Editing a minibinder against acyl carrier protein

The target is acyl carrier protein, a small protein that shuttles growing acyl chains during fatty acid synthesis.

Target sequence: MTEKEIFDRIVTIIQERQGEDFVVTESLSLKDDLDADSVDLMEFILTLEDEFSIEISDEEIDQLQSVGDVVKIIQGK

Starting minibinder, 79 residues: SAADEERERRRVLIDKILVVGRAELALRRGEPVDFHEVVRRQGFSEAMVEAIEEIKREAPELTIFRFISRLKRRLEPLQ

Folding the sequences together gives this model.
């Protein structure tokens, strides 16, 4: 998948929770801009694993900060 | 279809794991949660409950992220 295709699917996933008009950029903070606690973030991560049929390692999860970080991780799988 | 059924089973497992993760987070926040009752109500297999209990004993050394990730890693093969 291209970066754009990955990003667009992530946007859909975030907007399902936040609303269709929610603006998603690569710099969007997963913690701060989504008002997500740790379980909410893990729900998002597990949704990504299922959507893209990938495994995101503990080390990768620890380092995630933004939507752009997620795109790079998925692209590298 | 077989693919649809697999996807549904995986979704059900993920939902159960998140319920358990939410219970652990609540305990860390000081809420009066009966963790074992939460696990029991989800209807995990006996093998899965054993794995959850092992992971629960490790929980003080794990972030919530790693706790939930470890649940997924340990329970998926038992599905």
């Amino acid at each position: 998948m291209t970066e754009k295709e990955i990003f667009d699917r992530i946007v859909t996933i975030i907007q399902e929770r936040q609303g269709e008009d929610f603006v998603v950029t690569e710099s969007l903070s997963l913690k701060d801009d989504l008002d997500a606690d740790s379980v909410d973030l893990m729900e998002f991560i597990l949704t990504l694993e299922d959507e893209f049929s990938i495994e995101i390692s503990d080390e990768e999860i620890d380092q995630l900060q933004s939507v752009g970080d997620v795109v790079k991780i998925i692209q590298g799988k | 279809s077989a693919a649809d059924e697999e996807r549904e089973r995986r979704r059900v497992l993920i939902d159960k794991i998140l319920v358990v993760g939410r219970a652990e987070l609540a305990l860390r926040r000081g809420e009066p949660v009966d963790f074992h009752e939460v696990v029991r109500r989800q209807g995990f297999s006996e093998a899965m409950v054993e794995a959850i209990e092992e992971i629960k004993r490790e929980a003080p050394e794990l972030t919530i992220f790693r706790f939930i990730s470890r649940l997924k890693r340990r329970l998926e093969p038992l599905q």

The target's site is largely helical, with hydrophobic Val39, Leu41, Met42, Leu46 and Ile61 among acidic residues such as Asp37, Asp40, Glu49, Asp50, Asp58 and Asp62. The binder meets it with helix 1, which includes positions 7 to 29, and helix 4, which includes positions 64 to 73. All structures and binding changes here are computed, not measured. Each mutant is built on and compared with the current lead, initially the starting design.

1. Q: Would the binder bind better or worse after p.Arg22Tyr/p.Arg29Asn? A: Far worse, by prediction. In the current lead, binder Arg22 forms salt bridges with target Asp37 and Asp40, and binder Arg29 also pairs with Asp37. The mutant cannot be placed reliably, plausibly because neutral side chains no longer attract this acidic patch.

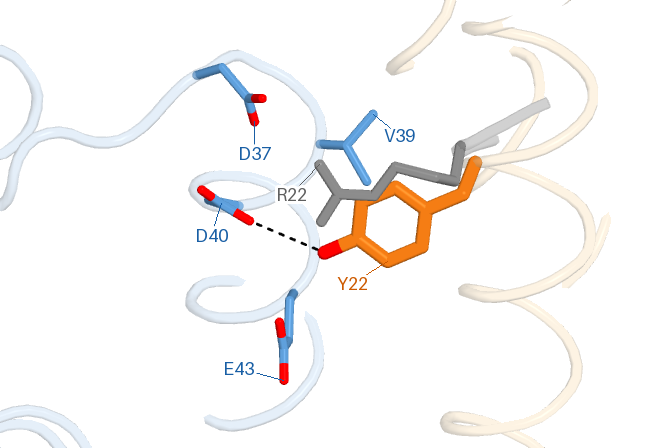
The p.Arg22Tyr edit, old side chain gray and new orange, with target Asp37, Val39, Asp40 and Glu43 in blue. Throughout, dashed lines are the polar contacts of just the one model drawn; the description keeps to bonds found in a majority of the models.

2. Q: If p.Gly21Ala/p.Ile68Leu were adopted, would it be worth keeping? A: No, predicted binding declines sharply. Binder Gly21 only grazes target Val39, while binder Ile68 rests against target Val39 and Met42. No dependable arrangement emerges for the mutant. There may be little room here for an added methyl group or different branching, but neither edit is tested alone.

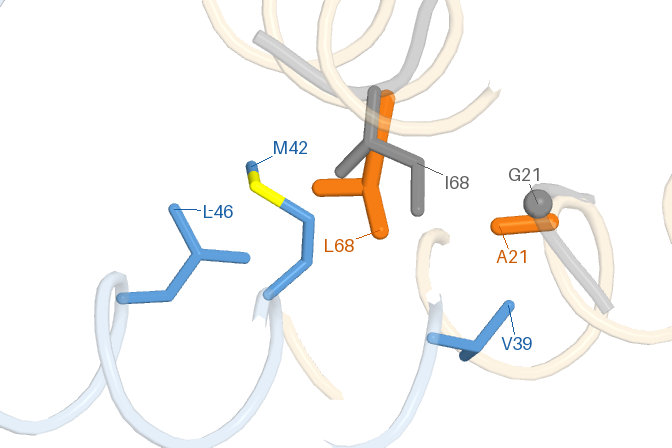
The p.Gly21Ala/p.Ile68Leu edits with target Val39, Met42 and Leu46.

3. Q: What is the impact of p.Arg22Asn/p.Ile68Pro on binding strength? A: Modelled strength decreases. Binder Asn22 still touches target Val39 but lacks arginine's salt bridges, and Pro68 meets target Met42 and Leu46 instead of Val39 and Met42. Despite some new packing elsewhere, binder Arg29 loses its salt bridge and Ser69 its hydrogen bond. Lost charge pairing and proline's strain on helix 4 could both contribute.

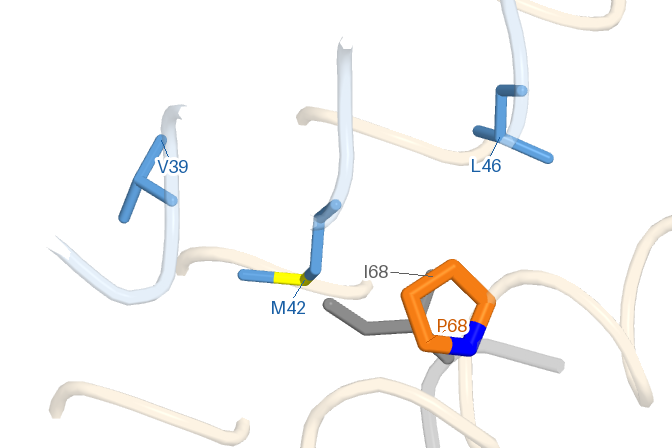
The p.Ile68Pro edit with target Val39, Met42 and Leu46.

4. Q: Does the p.Ile14Arg/p.Phe65Pro mutant lose affinity for the target? A: No, it gains greatly in predicted affinity and becomes the current lead. Binder Arg14 keeps isoleucine's contact with target Leu46 and adds a salt bridge to Asp50. Binder Pro65 keeps phenylalanine's contacts with target Ser38 and Met42 but gives up Leu41 and Ile61. Binder Arg29 also parts from target Asp37, and binder Lys72 from Leu46. The benefit could come from the new charge pair, removal of the bulky ring, or both.

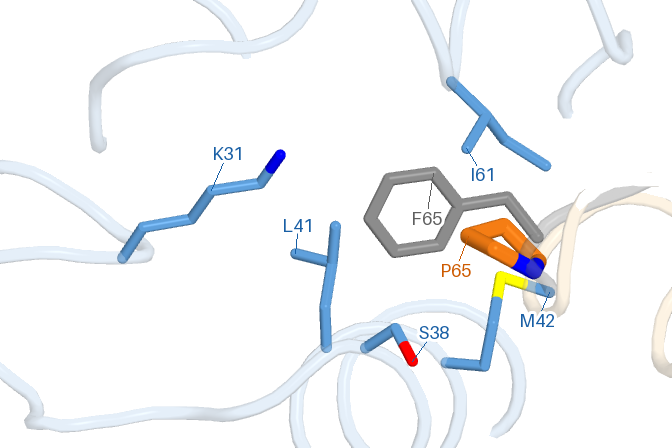
The p.Phe65Pro edit with target Lys31, Ser38, Leu41, Met42 and Ile61.

5. Q: What binding outcome is expected for p.Arg7Glu/p.Arg66Met? A: Likely comparable to the current lead, which stays. Binder position 7 makes no lasting target contact either way. Binder Met66 forfeits the salt bridge to target Asp62 but stays against Asp58 and reaches Ile61, while binder Lys72 regains target Leu46. The bridge thus seems dispensable, perhaps because packing compensates.

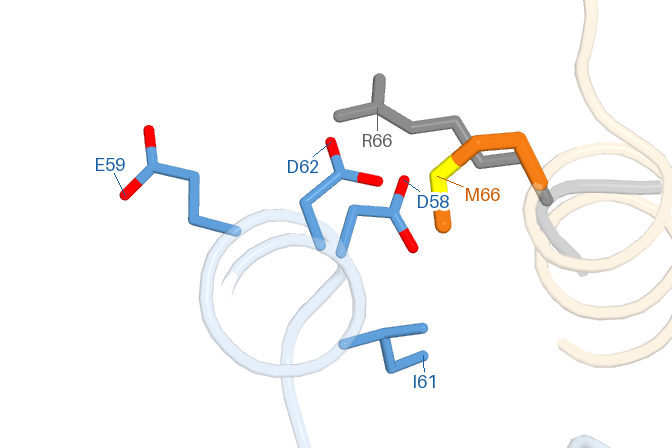
The p.Arg66Met edit with target Asp58, Glu59, Ile61 and Asp62.

6. Q: Would binding be better or worse after p.Arg66Tyr/p.Lys72Tyr? A: Worse, the prediction suggests. Binder Tyr66 lies against target Asp58 and Asp62, with a hydrogen bond replacing the Asp62 salt bridge. Binder Tyr72 touches target Leu46 but lacks lysine's bridge to Glu49, and binder Leu18 slips off Leu46. Aromatic contacts apparently do not repay the loss of both positive charges.

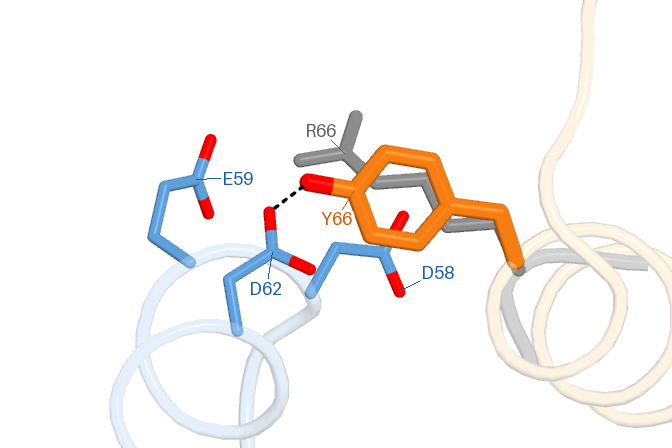
The p.Arg66Tyr edit with target Asp58, Glu59 and Asp62.

7. Q: Would p.Ser69Trp/p.Lys72Pro be worth keeping for binding purposes? A: No, computed binding falls steeply. The edits remove binder Ser69's hydrogen bond to target Asp58 and binder Lys72's salt bridge to target Glu49. The mutant's placement is uncertain; tryptophan may crowd the interface, and proline may distort helix 4.

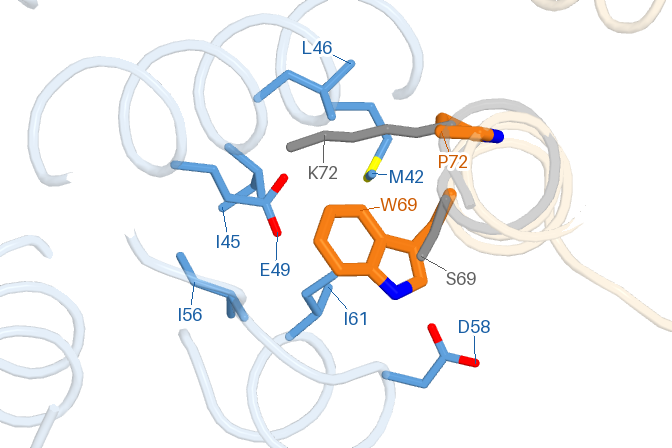
The p.Ser69Trp/p.Lys72Pro edits with target residues including Met42, Leu46, Glu49 and Asp58.

8. Q: How does p.Pro65Tyr/p.Ile68Phe affect binding strength? A: Predicted strength decreases greatly. In the current lead, binder Pro65 sits against target Ser38 and Met42, and binder Ile68 against target Val39 and Met42. Two aromatic rings may be too bulky around Met42, though there is no trustworthy mutant complex to confirm this.

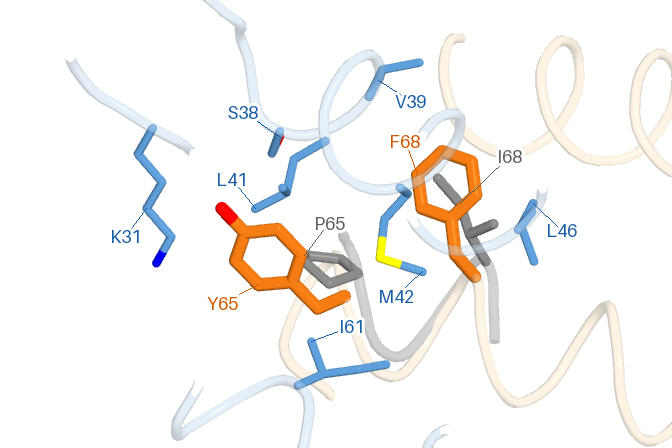
The p.Pro65Tyr/p.Ile68Phe edits with target residues including Ser38, Val39 and Met42.

9. Q: Does the p.Ile64Tyr/p.Arg73Met mutant lose affinity? A: Yes, much of the predicted affinity is lost. In the current lead, binder Ile64 leans on target Ser38, and binder Arg73 pairs with target Glu55. Methionine cannot make that salt bridge, and tyrosine may fit poorly, but with the mutant's position unresolved the cause stays open.

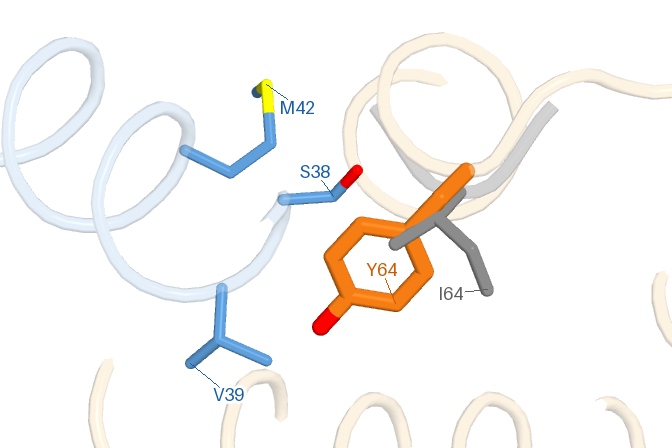
The p.Ile64Tyr edit with target Ser38, Val39 and Met42.

10. Q: How is p.Arg22Phe/p.Leu25Asn expected to bind relative to the current lead? A: Binding is likely to be severely impaired. Binder Phe22 loses the bridges to target Asp37 and Asp40 and scarcely reaches Val39. Binder Asn25 keeps leucine's contact with Val39, but a polar amide is probably a poorer partner for that hydrophobic side chain. Renewed contact between binder Lys72 and target Leu46 does not make up the difference.

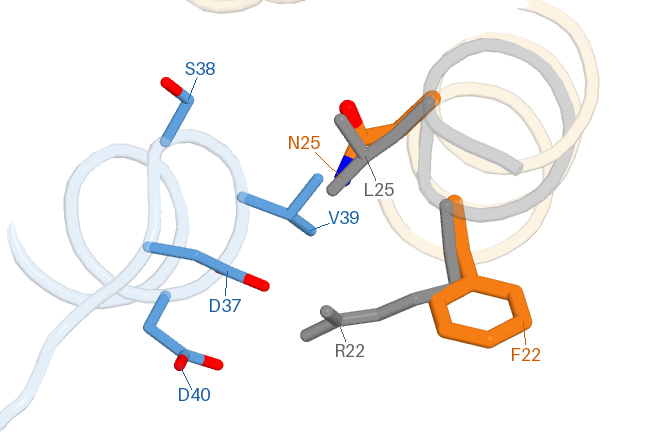
The p.Arg22Phe/p.Leu25Asn edits with target Asp37, Ser38, Val39 and Asp40.

11. Q: Would the binder bind better or worse with p.Arg66Glu/p.Ile68Leu? A: Much worse, as modelled. Binder Glu66 puts a negative charge beside target Asp62, where arginine makes a salt bridge. Binder Leu68 holds target Met42 but loses Val39. Since neutral methionine appears tolerated at 66, repulsion or poorer packing is a likelier cause than the missing bridge alone.

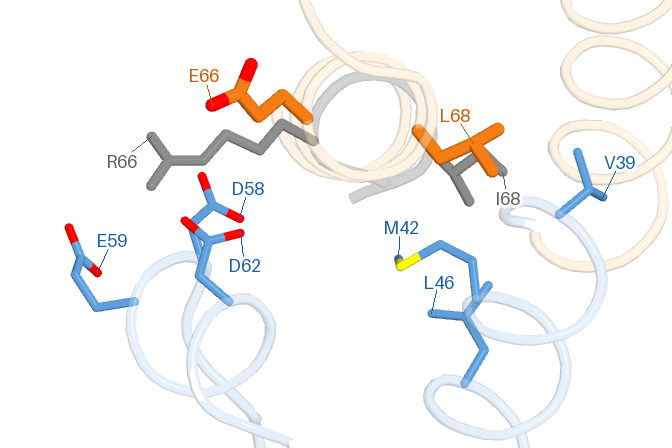
The p.Arg66Glu/p.Ile68Leu edits with target residues including Val39, Met42, Asp58 and Asp62.

12. Q: If p.Arg22His/p.Pro65Leu were adopted, would it be worth keeping? A: No, predicted binding declines heavily. Binder Leu65 adds contacts with target Leu41 and Ile61, and binder Lys72 regains target Leu46. Binder His22, shorter than arginine and mostly neutral, touches target Val39 without bridging to Asp37 or Asp40. That loss may outweigh the extra packing, which may not itself be helpful.

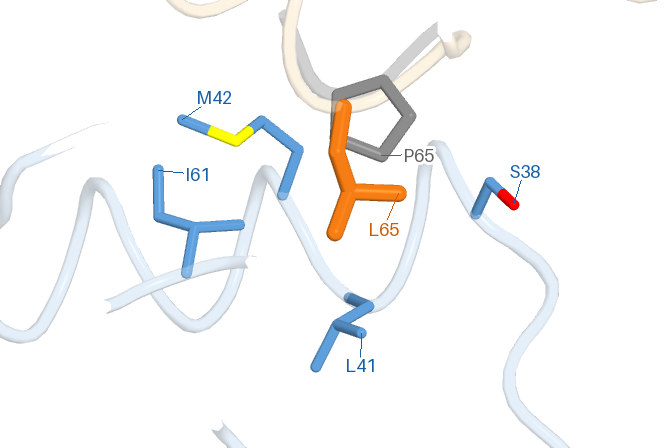
The p.Pro65Leu edit with target Ser38, Leu41, Met42 and Ile61.

13. Q: What does p.Arg66Asp/p.Arg73Pro do to binding strength? A: Computed strength drops sharply. The arginines' salt bridges to target Asp62 and Glu55 vanish, neither replacement keeps a stable contact, and the binder sits differently. Aspartate is plausibly repelled by this acidic surface, while proline may unsettle helix 4.

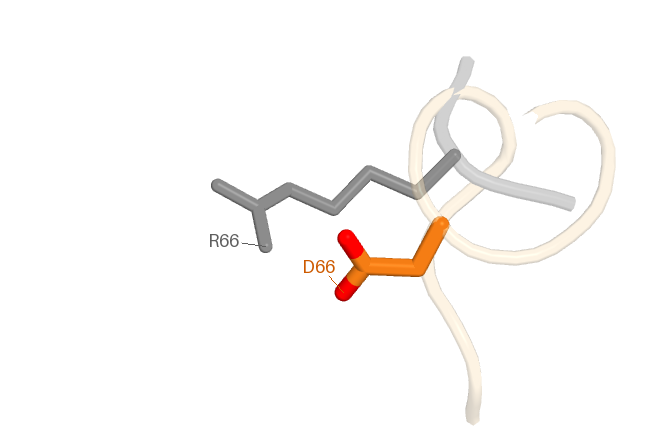
The p.Arg66Asp edit, with the old binder overlaid on the new placement and no target residue near enough to draw.

14. Q: Does the p.Arg14Ile/p.Pro65Glu mutant lose affinity for the target? A: No, it gains predicted affinity and becomes the current lead. Binder Glu65 keeps the contacts with target Ser38 and Met42, reaches Ile61, and adds a hydrogen bond to Ser38 and a salt bridge to Lys31. Binder position 14 returns to isoleucine, keeping target Leu46 but losing the Asp50 bridge. Leu46 also gains binder Lys72 and loses binder Leu18. Glutamate seems to suit this spot because its carbon chain can pack while its carboxylate finds polar partners.

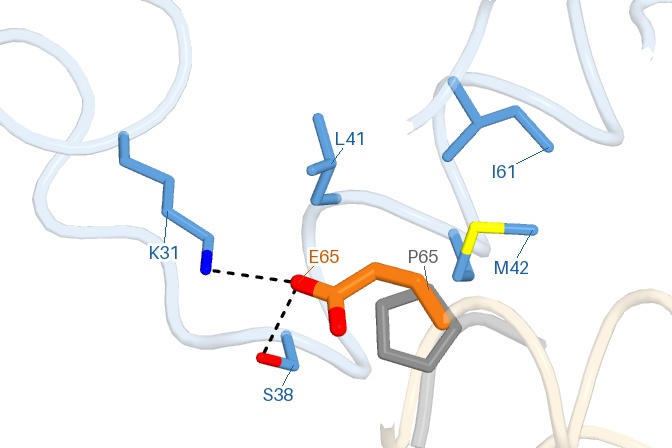
The p.Pro65Glu edit with target Lys31, Ser38, Leu41, Met42 and Ile61.

15. Q: What is the expected binding outcome of p.Glu65Lys/p.Arg66Tyr? A: Likely impaired relative to the current lead. Binder Lys65 pairs with target Asp62 but gives up the Lys31 bridge, the Ser38 hydrogen bond and the Ile61 contact. Binder Tyr66 offers Asp62 a hydrogen bond in place of a salt bridge. The new pairing apparently cannot replace what the two edits remove.

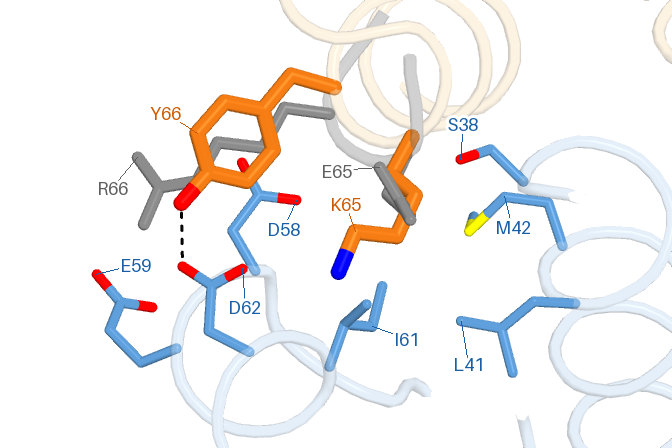
The p.Glu65Lys/p.Arg66Tyr edits with target residues including Ser38, Met42, Asp58 and Asp62.

16. Q: Would binding be better or worse after p.Arg11Tyr/p.Arg22Val? A: Worse, according to the prediction. Binder position 11 merely brushes the target, at Thr47 before and Asp50 after. Binder Val22 retains contact with target Val39 but cannot pair with Asp37 or Asp40, which is the likelier source of the decline.

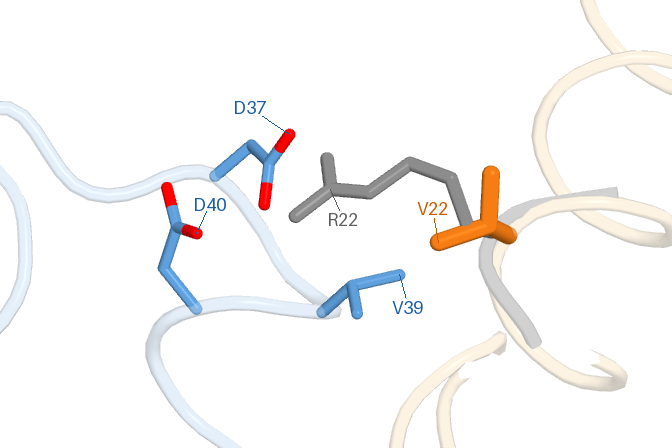
The p.Arg22Val edit with target Asp37, Val39 and Asp40.

The best design overall is mutant 14: SAADEERERRRVLIDKILVVGRAELALRRGEPVDFHEVVRRQGFSEAMVEAIEEIKREAPELTIERFISRLKRRLEPLQ

Because position 14 reverts, it differs from the start only by p.Phe65Glu, so that edit accounts for its far better predicted binding.

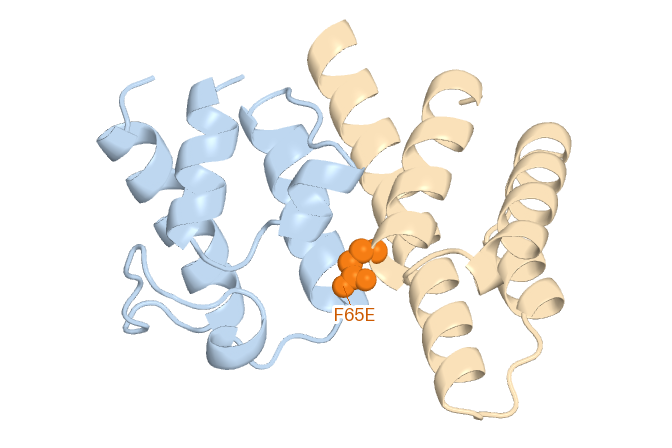
The final complex, target pale blue and binder pale orange, with the p.Phe65Glu side chain as orange spheres.

The predictions favor a binder that covers the target's hydrophobic patch and matches the charges around it. The clearest preference is glutamate at binder position 65, which finds Lys31 and Ser38 on this mostly acidic target. Arginine is favored at binder position 22, facing target Asp37 and Asp40: every mutant replacing it fares worse, though each carries a second edit. Binder Arg10, Arg66, Lys72 and Arg73 supply further salt bridges, with methionine apparently acceptable at 66, and the small Ser69 hydrogen-bonds to target Asp58.

The favored packing comes from aliphatic binder residues Ile14, Leu18, Leu25, Ile64 and Ile68, along the target stretch from Asp37 to Leu46, with glycine retained at binder position 21. On the evidence of paired edits, the predictions disfavor acidic residues at binder position 66, leucine at 68, aromatic bulk at 64, 65, 68 or 69, and proline at 68, 72 or 73, even though proline is accommodated at 65.